Mutating an antibody Fv against a bacterial DUF5615 domain-containing protein

The target, a DUF5615 domain-containing protein: MKFLIDVNASRSLGNWLVNKGYDIAYVSDVNPQMKDETILEWAIREQRVIVTTDNDFEQMIWQQQKSHCGILRLENLPRRERELLLEDVLQYHTQDLLEGKIVIALRNKFRVRNRFD

The starting Fv: VH: EVQLVQSGAEVKKPGASVKVSCKASGYIDDYYYMHWVRQAPGQGLEWIGGIFPAFGLTKYRQKFQGRVTMTADTSTSTVYMELSSLRSEDTAVYYCARPFYDDDDDGDPKSFYVWGQGTLVTVSS VL: DVQVTQSPSSLSASVGDRVTITCRSSQSNEDDDVSYDISWYLHKPGKAPQLLIYENSNRASGVPDRFSGSGSGTDFTLTISSLQPEDFATYYCMQDRFFRYTFGQGTKVEIK

Structure prediction before any mutation:
């Protein structure tokens, strides 16, 4: 599974995923001010799940009916807590992400939405 | 509105186990953690752990690791906390608690908004 | 381990007084882009705890506006602008982190 790390999801989380053997690209390496539409086009081109901490991609997909290859939204927690949350996501929601669903992982809650919801 | 109703008071001997239940009434979402907090006499509140009912995913405070087991029965909207190898210092009121469920599924979770009435567990020799 | 310390441990006040309770969390010097969340609870004997403030400063539903929370970083404050007879209780702060929930030791507010 391939990921595209949004600037707000931090580089340390992407490095953690690299150490787990995943293929990772960082938005910050190309343009830290990259517009969300361009990030989404990149994720589709390379078939990457977007990792982010805000809901801007979800709103854009809903309002503009855009395609995507999966979105993982993590609560904006301290770095170590985000890694722990991501471990739970990978254990219980990897198949949902492979199916191109939207996974919202919060401190006390998970939500899974279909690809085109 | 969600209400949490706990099982009744228990009296146990040292070395025994206790299992406390917490049943939710009203709308419940199995995709939220349910938490357990206790208060021993003359002491403050202490978080024990939590369970995510949909997967049975549990997280325990390190102090309780190995003595506490949390389970859920989603068909009855009930979670359980079992504490084994009881000691006198485990005498406490045990509460279940959960964050407020909001119809806006993308909203920030609130801290422990809904609490059960508490269950007194007395461990006496 | 993160510790959460409240001050004072107890206080006596009269109806109408302004009451201030502080909460300080010890902070590991690990990297962290995000501040702690603190919540505040009211607890009366024989009753379940009641959430007053969540995410540092937000009042829970039904909580009177005389209760306010403030602070950031490691230092947080609960203020009761005009103490009422029903506000006699023990108050707890809690550090609101992913599976590292830590309560302060409590502040007992007694009416003089």
């Amino acid at each position: 599974m391939k990921f595209l790390i949004d600037v707000n999801a931090s580089r340390s989380l992407g490095n953690w995923l690299v150490n787990k053997g995943y293929d990772i690209a960082y938005v910050s390496d190309v343009n830290p001010q990259m517009k969300d539409e361009t990030i989404l086009e990149w994720a589709i081109r390379e078939q990457r799940v977007i990792v982010t901490t805000d809901n801007d991609f979800e709103q854009m997909i809903w309002q503009q009916q855009k395609s995507h290859c999966g979105i993982l939204r993590l609560e904006n927690l301290p770095r170590r807590e985000r890694e722990l949350l991501l471990e739970d996501v990978l254990q219980y929601h990897t198949q949902d992400l492979l199916e191109g669903k939207i996974v919202i992982a919060l401190r006390n809650k998970f939500r899974v939405r279909n690809r085109f919801d | 509105e969600v209400q949490l109703v706990q099982s009744g008071a228990e009296v146990k001997k040292p070395g025994a186990s206790v299992k406390v239940s917490c049943k939710a009434s009203g709308y419940i979402d199995d995709y939220y953690y349910m938490h357990w907090v206790r208060q021993a006499p003359g002491q403050g509140l202490e978080w024990i752990g939590g369970i995510f009912p949909a997967f049975g995913l549990t997280k325990y405070r390190q102090k309780f690791q190995g003595r506490v087991t949390m389970t859920a029965d989603t068909s009855t909207s009930t979670v359980y906390m079992e504490l084994s190898s009881l000691r006198s210092e485990d005498t406490a009121v045990y509460y279940c608690a959960r964050p407020f469920y909001d119809d806006d599924d993308d909203g920030d979770p609130k801290s422990f908004y809904v609490w059960g009435q508490g269950t007194l567990v007395t461990v006496s020799s | 381990d993160v510790q959460v310390t409240q001050s004072p441990s107890s206080l006596s006040a009269s109806v109408g007084d302004r009451v201030t309770i502080t909460c300080r969390s010890s902070q590991s010097n690990e990297d962290d882009d995000v501040s702690y969340d603190i919540s505040w609870y009211l607890h009366k004997p024989g009753k379940a705890p009641q959430l007053l403030i969540y995410e540092n400063s937000n009042r829970a539903s039904g909580v009177p506006d005389r209760f306010s929370g403030s602070g950031s970083g490691t230092d947080f404050t609960l203020t009761i602008s005009s103490l009422q007879p029903e506000d006699f209780a023990t108050y707890y702060c809690m550090q609101d982190r992913f599976f590292r929930y830590t309560f302060g030791q409590g502040t007992k507010v007694e009416i003089k």

The site spans a helical face that includes E81, L84, L85, D88, Y92 and H93, a loop bearing R107 and N108, and a strand from K109 to R113. Binder residues always carry VH or VL, and unprefixed residues belong to the target. Numbering is sequential along each chain. All structures and binding outcomes here are computer predictions, and none is measured.

Problem, trial 1. VH S111, in CDR-H3, has no lasting contact with the target. What does VH S111T do?

Solution. Predicted affinity rises, and this becomes the running best. The threonine makes no lasting contact either, but VH Y101 now rests against L106 and N108 and hydrogen bonds to the N108 backbone. The branched side chain may help indirectly by shaping the loop.

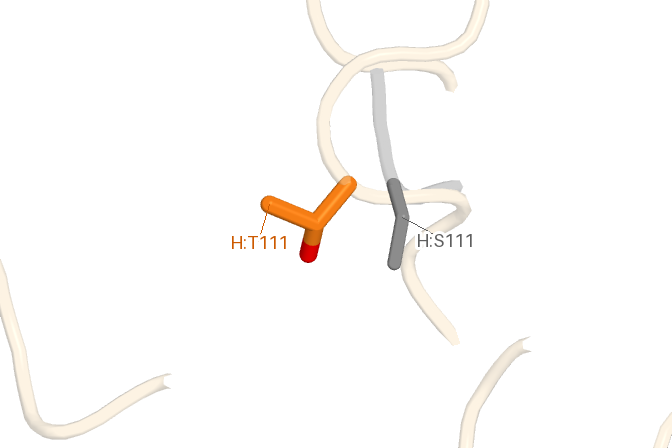
VH S111T, with the old side chain gray and the new one orange; target residues, blue in the close-ups, are too distant to appear here. In every panel, a dashed line is a polar contact in that particular model; the text counts only contacts that most of the models share.

Problem, trial 2. VH F55 lies against Y92 and H93, VH K59 forms a salt bridge with D88, and VH Y101 touches L106, N108 and K109. What follows from VH F55M, VH K59L and VH Y101A together?

Solution. Predicted affinity falls sharply, and no reliable complex emerges. Removing two rings and a charge pair probably costs too much, though the blame cannot be divided.

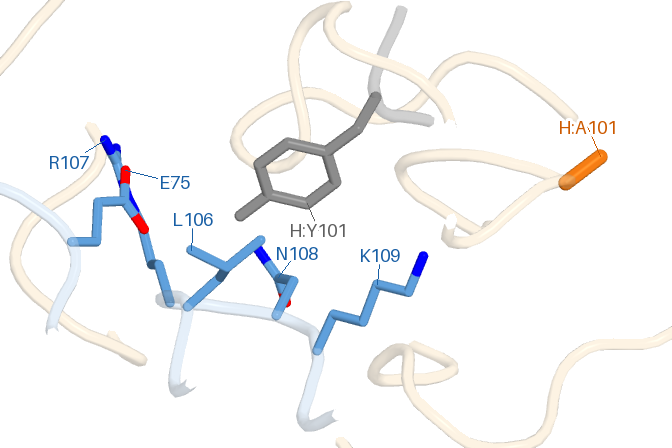
VH Y101A, overlaid on the earlier pose, near target L106, N108 and K109.

Problem, trial 3. VH L57, in CDR-H2, sits against D88 and Y92. How does VH L57W fare?

Solution. It underperforms badly in silico, leaving the binding geometry uncertain. The indole may be too bulky for the space leucine occupies beside the helix.

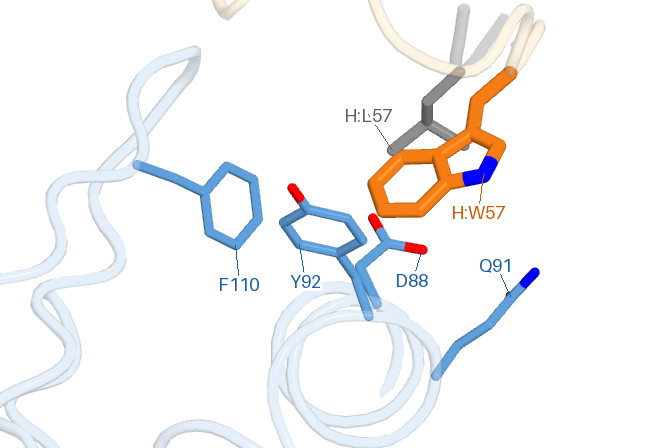
VH L57W with target D88, Q91, Y92 and F110.

Problem, trial 4. VH Y101 contacts L106, N108 and K109 and hydrogen bonds to the N108 backbone. What happens with VH Y101D?

Solution. The modelled interface deteriorates. Aspartate only grazes K109, the Fv shifts, and VL D37 and VL E55 lose their salt bridges to R107. Another negative charge beside a run of aspartates may unsettle CDR-H3.

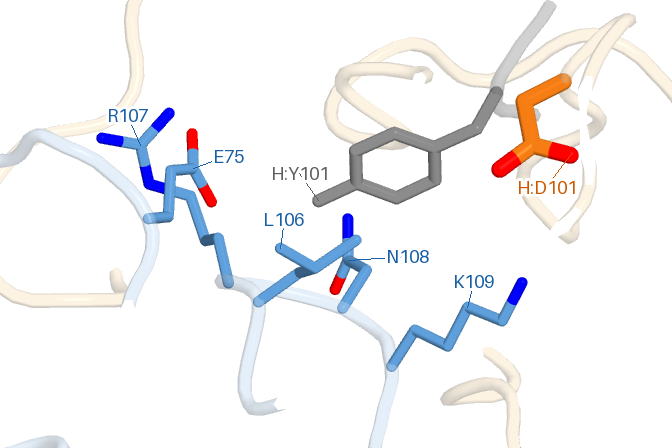
VH Y101D with target E75 and L106 through K109.

Problem, trial 5. VL D96, in CDR-L3, forms a salt bridge with R107. What is the effect of VL D96Q?

Solution. The predicted effect is strongly negative, and the Fv cannot be placed with confidence. Glutamine is longer and neutral, which suggests that R107 needs a short, charged partner here.

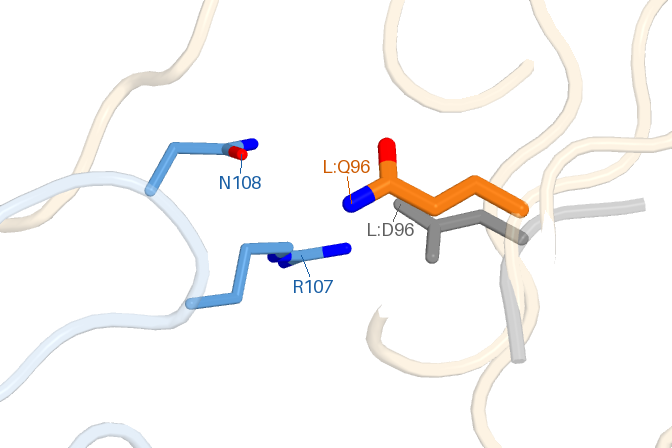
VL D96Q with target R107 and N108.

Problem, trial 6. VH F52 touches F110, VH Y101 lies along L106, N108 and K109, and VL F98 meets L77, E81, L84, L85 and R107. What comes of VH F52I, VH Y101G and VL F98Y?

Solution. The variant outperforms the running best in silico and replaces it. VH I52 still touches F110, now joined by VH F55 and VH L57, while VH G101 makes no stable contact. VL Y98 keeps most of its neighbours and hydrogen bonds to D88. That bond or the closer fit around F110 may explain the gain, but neither is tested alone. In this combination, the VH Y101 ring is dispensable.

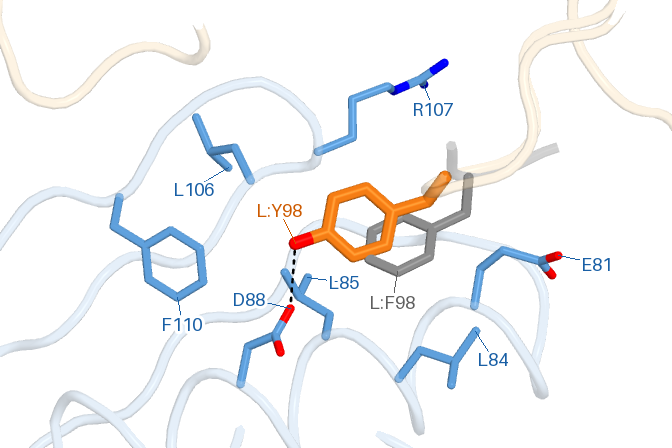
VL F98Y among target E81, L84, L85, D88 and R107.

Problem, trial 7. VL D37, in CDR-L1, also pairs with the charge of R107. Where does VL D37Y lead?

Solution. Predicted affinity is about the same, and the mutation is not kept. Tyrosine leans on P78 and R107, while VL Y36 gains contacts with E75 and R107. These plausibly offset the lost salt bridge.

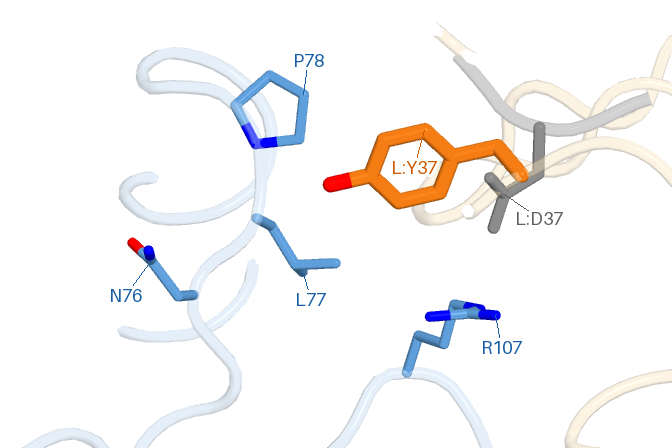
VL D37Y with target N76, L77, P78 and R107.

Problem, trial 8. VH Y33, in CDR-H1, rests on N108, and their backbones share a hydrogen bond. What does VH Y33E do?

Solution. Predicted affinity is much lower, with no dependable bound arrangement. Glutamate removes the ring and may bring a negative charge too near D88.

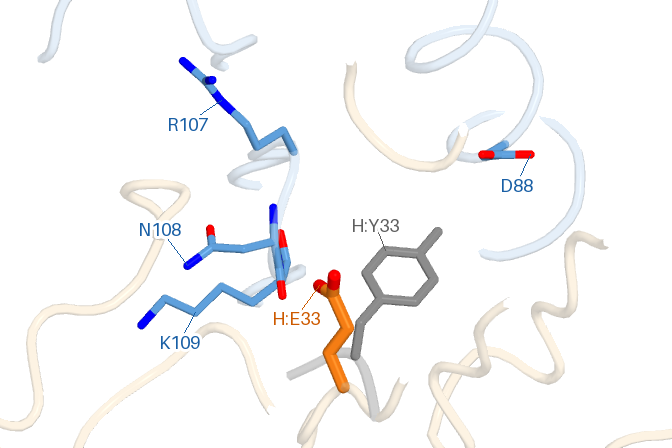
VH Y33E, overlaid on the earlier pose, near target D88, R107 and N108.

Problem, trial 9. VH Y32 touches N108 and hydrogen bonds to K109, VL D96 pairs with R107, and VL Y98 lies on the helical face, bonded to D88. How do VH Y32F, VL D96I and VL Y98T fare?

Solution. The modelled interface deteriorates severely, and its contacts cannot be trusted. Losing the VL D96 charge is a likely contributor, given trial 5, though the other mutations may add to the damage.

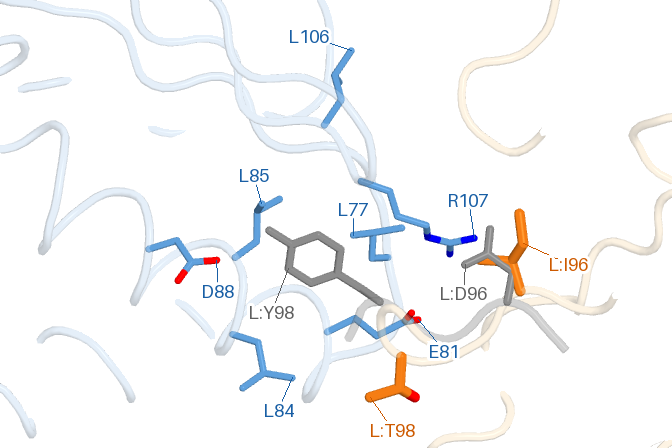
VL Y98T and VL D96I with target L84, L85, D88 and R107.

Problem, trial 10. VH Y32 contacts N108 and K109, VH P99 touches N108, and VL V34 touches P78. What follows from VH Y32N, VH P99T and VL V34A?

Solution. Predicted affinity falls. VH T99 and VL A34 keep their partners, whereas VH N32 touches K109 without the hydrogen bond and no longer reaches N108. That points toward the lost tyrosine without isolating it.

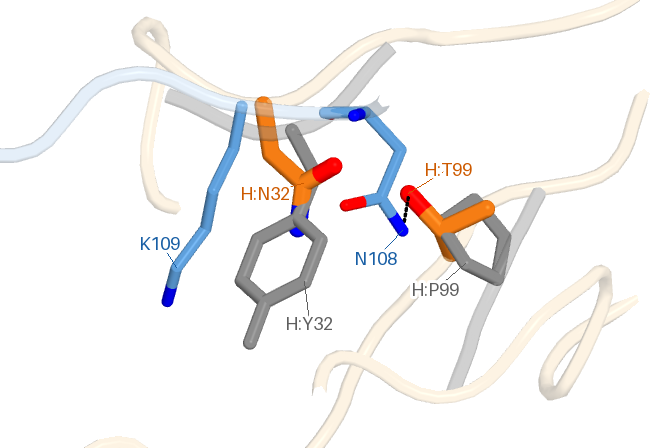
VH Y32N and VH P99T with target N108 and K109.

Problem, trial 11. VL Y98 covers E81, L84, L85 and R107, VL F99 touches L84, and VL R100 pairs with E81 near the like-charged R80. What happens with VL Y98P, VL F99P and VL R100S?

Solution. The variant underperforms by a wide margin in silico, and no convincing complex forms. Consecutive prolines probably distort CDR-L3, besides stripping its aromatic cover from the target's leucines.

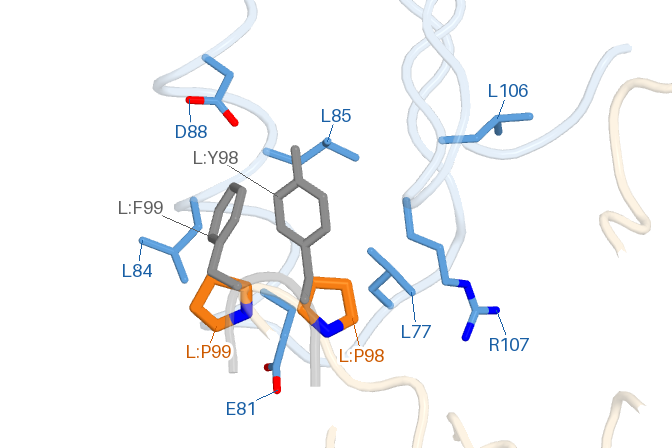
VL Y98P and VL F99P with target E81, L84 and L85.

Problem, trial 12. VH Y31 rests on F110 and bonds to its backbone, VH F55 touches Y92, H93 and F110, and VL R100 pairs with E81. What do VH Y31L, VH F55Y and VL R100K bring?

Solution. Predicted affinity hardly moves, so the running best stands. VH L31 preserves the F110 contacts and VH Y55 adds a hydrogen bond to H93, but VL K100 only brushes E81. Gains and losses may cancel.

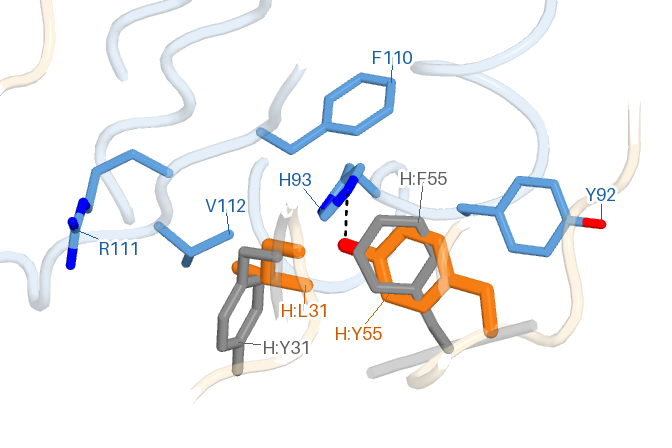
VH F55Y and VH Y31L with target Y92, H93 and F110.

Problem, trial 13. VH Y31 still meets F110 through packing and a backbone hydrogen bond. What is the effect of VH Y31E?

Solution. Predicted affinity rises greatly, giving a new running best. Glutamate retains the backbone bond, lies along R111 and forms a salt bridge with it. Charge pairing with this basic strand is the likely reason, since neither tyrosine nor leucine can supply it.

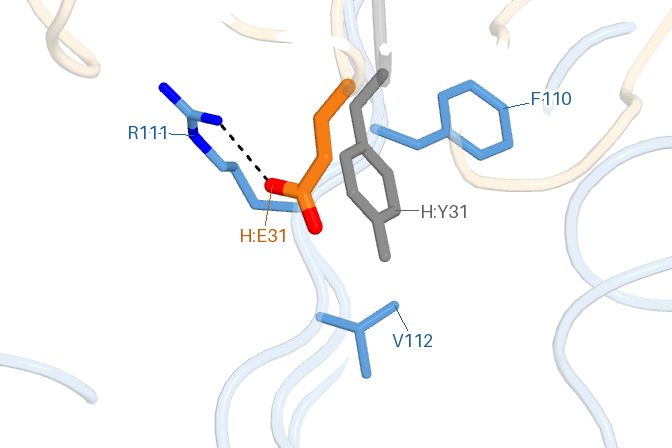
VH Y31E with target F110, R111 and V112.

Problem, trial 14. VL D32 makes only glancing contact with R79. How does VL D32W fare?

Solution. The predicted effect is roughly neutral, and aspartate stays. Tryptophan finds no consistent partner, suggesting that this position lies at the rim of the interface.

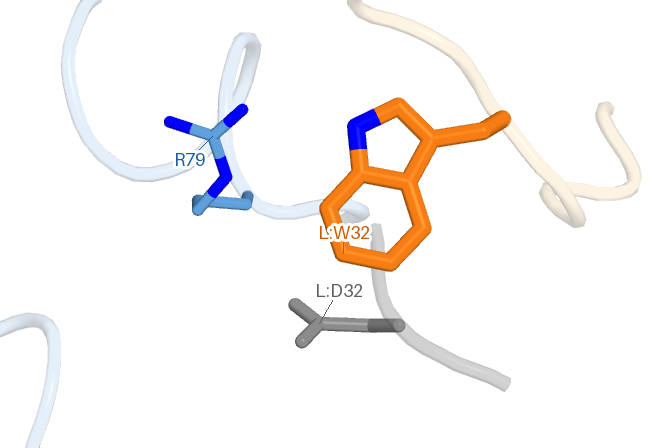
VL D32W near target R79, with the old binder overlaid on the new pose.

Problem, trial 15. VH G101 has no stable contact, VH K110 pairs with E75 and touches N108 near the like-charged R107, and VL Y36 contacts P78 and E81. What comes of VH G101Y, VH K110R and VL Y36N?

Solution. The modelled interface improves, and all three mutations are carried forward. Their own contacts do not explain it: VH R110 just skims N108, and the others hold no steady partner. Elsewhere, VH D102 and VH D105 gain backbone-mediated hydrogen bonds with K109 and R73, respectively, so CDR-H3 may settle more favorably.

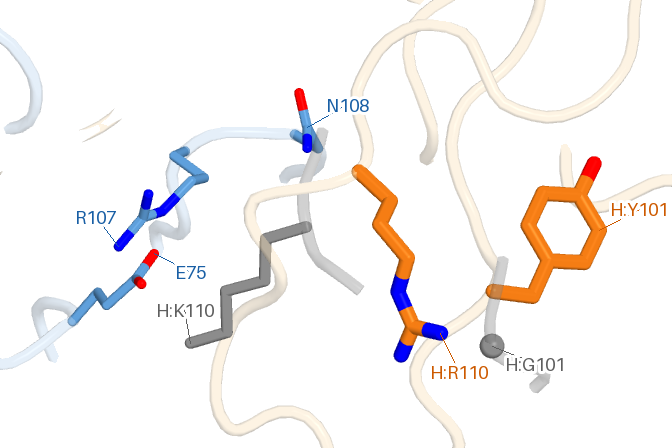
VH K110R and VH G101Y with target E75, R107 and N108.

Problem, trial 16. VH G107, in CDR-H3, lightly brushes E75 and L106. What does VH G107M do?

Solution. Predicted affinity is lower, although methionine now lies against E75. The loop may need glycine's flexibility, and a nonpolar side chain offers a carboxylate little.

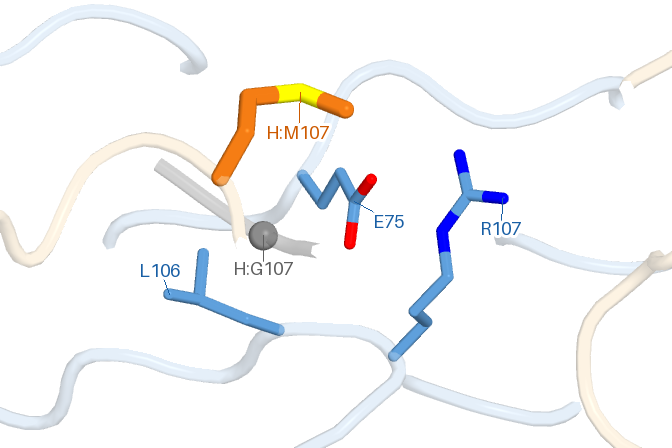
VH G107M with target E75, L106 and R107.

Problem, trial 17. VH Y33 still rests on N108 and bonds to its backbone. Where does VH Y33S lead?

Solution. The predicted effect is negative. Serine keeps the backbone bond and adds another hydrogen bond to the N108 backbone, so local contacts do not explain the decline. Contacts shift elsewhere, with VH F55 leaving V112 and VL F99 leaving L84. Together with trial 8, this suggests that the ring helps seat the interface.

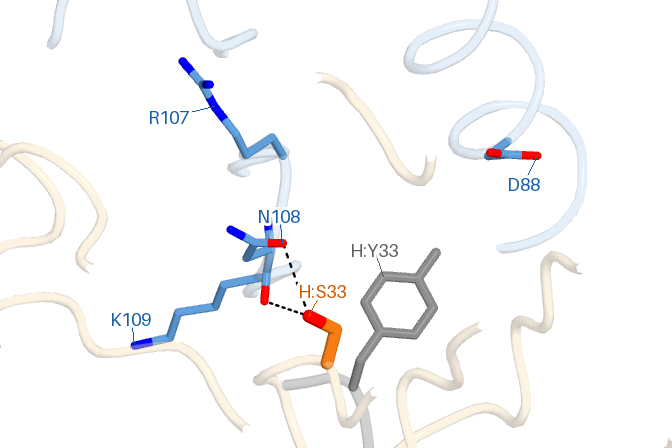
VH Y33S with target D88, R107, N108 and K109.

The best design overall comes from trial 15: VH: EVQLVQSGAEVKKPGASVKVSCKASGYIDDEYYMHWVRQAPGQGLEWIGGIIPAFGLTKYRQKFQGRVTMTADTSTSTVYMELSSLRSEDTAVYYCARPFYDDDDDGDPRTFYVWGQGTLVTVSS VL: DVQVTQSPSSLSASVGDRVTITCRSSQSNEDDDVSNDISWYLHKPGKAPQLLIYENSNRASGVPDRFSGSGSGTDFTLTISSLQPEDFATYYCMQDRYFRYTFGQGTKVEIK

It differs from the start by VH Y31E, VH F52I, VH K110R, VH S111T, VL Y36N and VL F98Y, with VH Y101 restored. Its predicted affinity is far higher, and its interface is modelled with confidence.

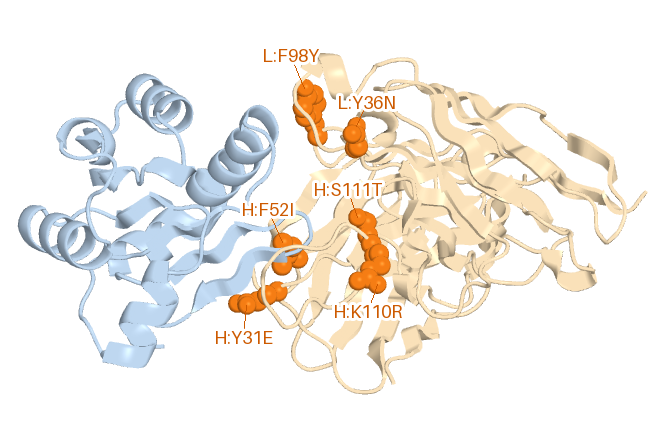
The final complex, with the target pale blue, the binder pale orange and side chains that differ from the start as orange spheres.

What, then, does this target want? Along its basic strand, the predictions favor acidic side chains: VH D29 and VH E31 pair with R111, and VH D105 with K109, R111 and R113. Backbone hydrogen bonds from VH E31 to F110 and from VH Y33 to N108 align CDR-H1. Around N108 and K109, they favor tyrosine at VH 33 and probably VH 32, and threonine at VH 111, which ends up hydrogen bonded to N108.

Nonpolar VH I52, VH F55 and VH L57 surround F110, with VH K59 pairing with D88 nearby, while aromatic VL Y98 and VL F99 cover the helical patch around L84. Near R107, the predictions favor aspartate at VL 96, although the final model shows the salt bridge coming from VL D37, a position that also tolerates tyrosine.

The predictions argue against tryptophan at VH 57, acids at VH 33 or VH 101, methionine in place of VH G107 and, with less certainty, prolines in CDR-L3. An added acid is favored where it gains a basic partner while preserving the backbone pairing, as at VH 31.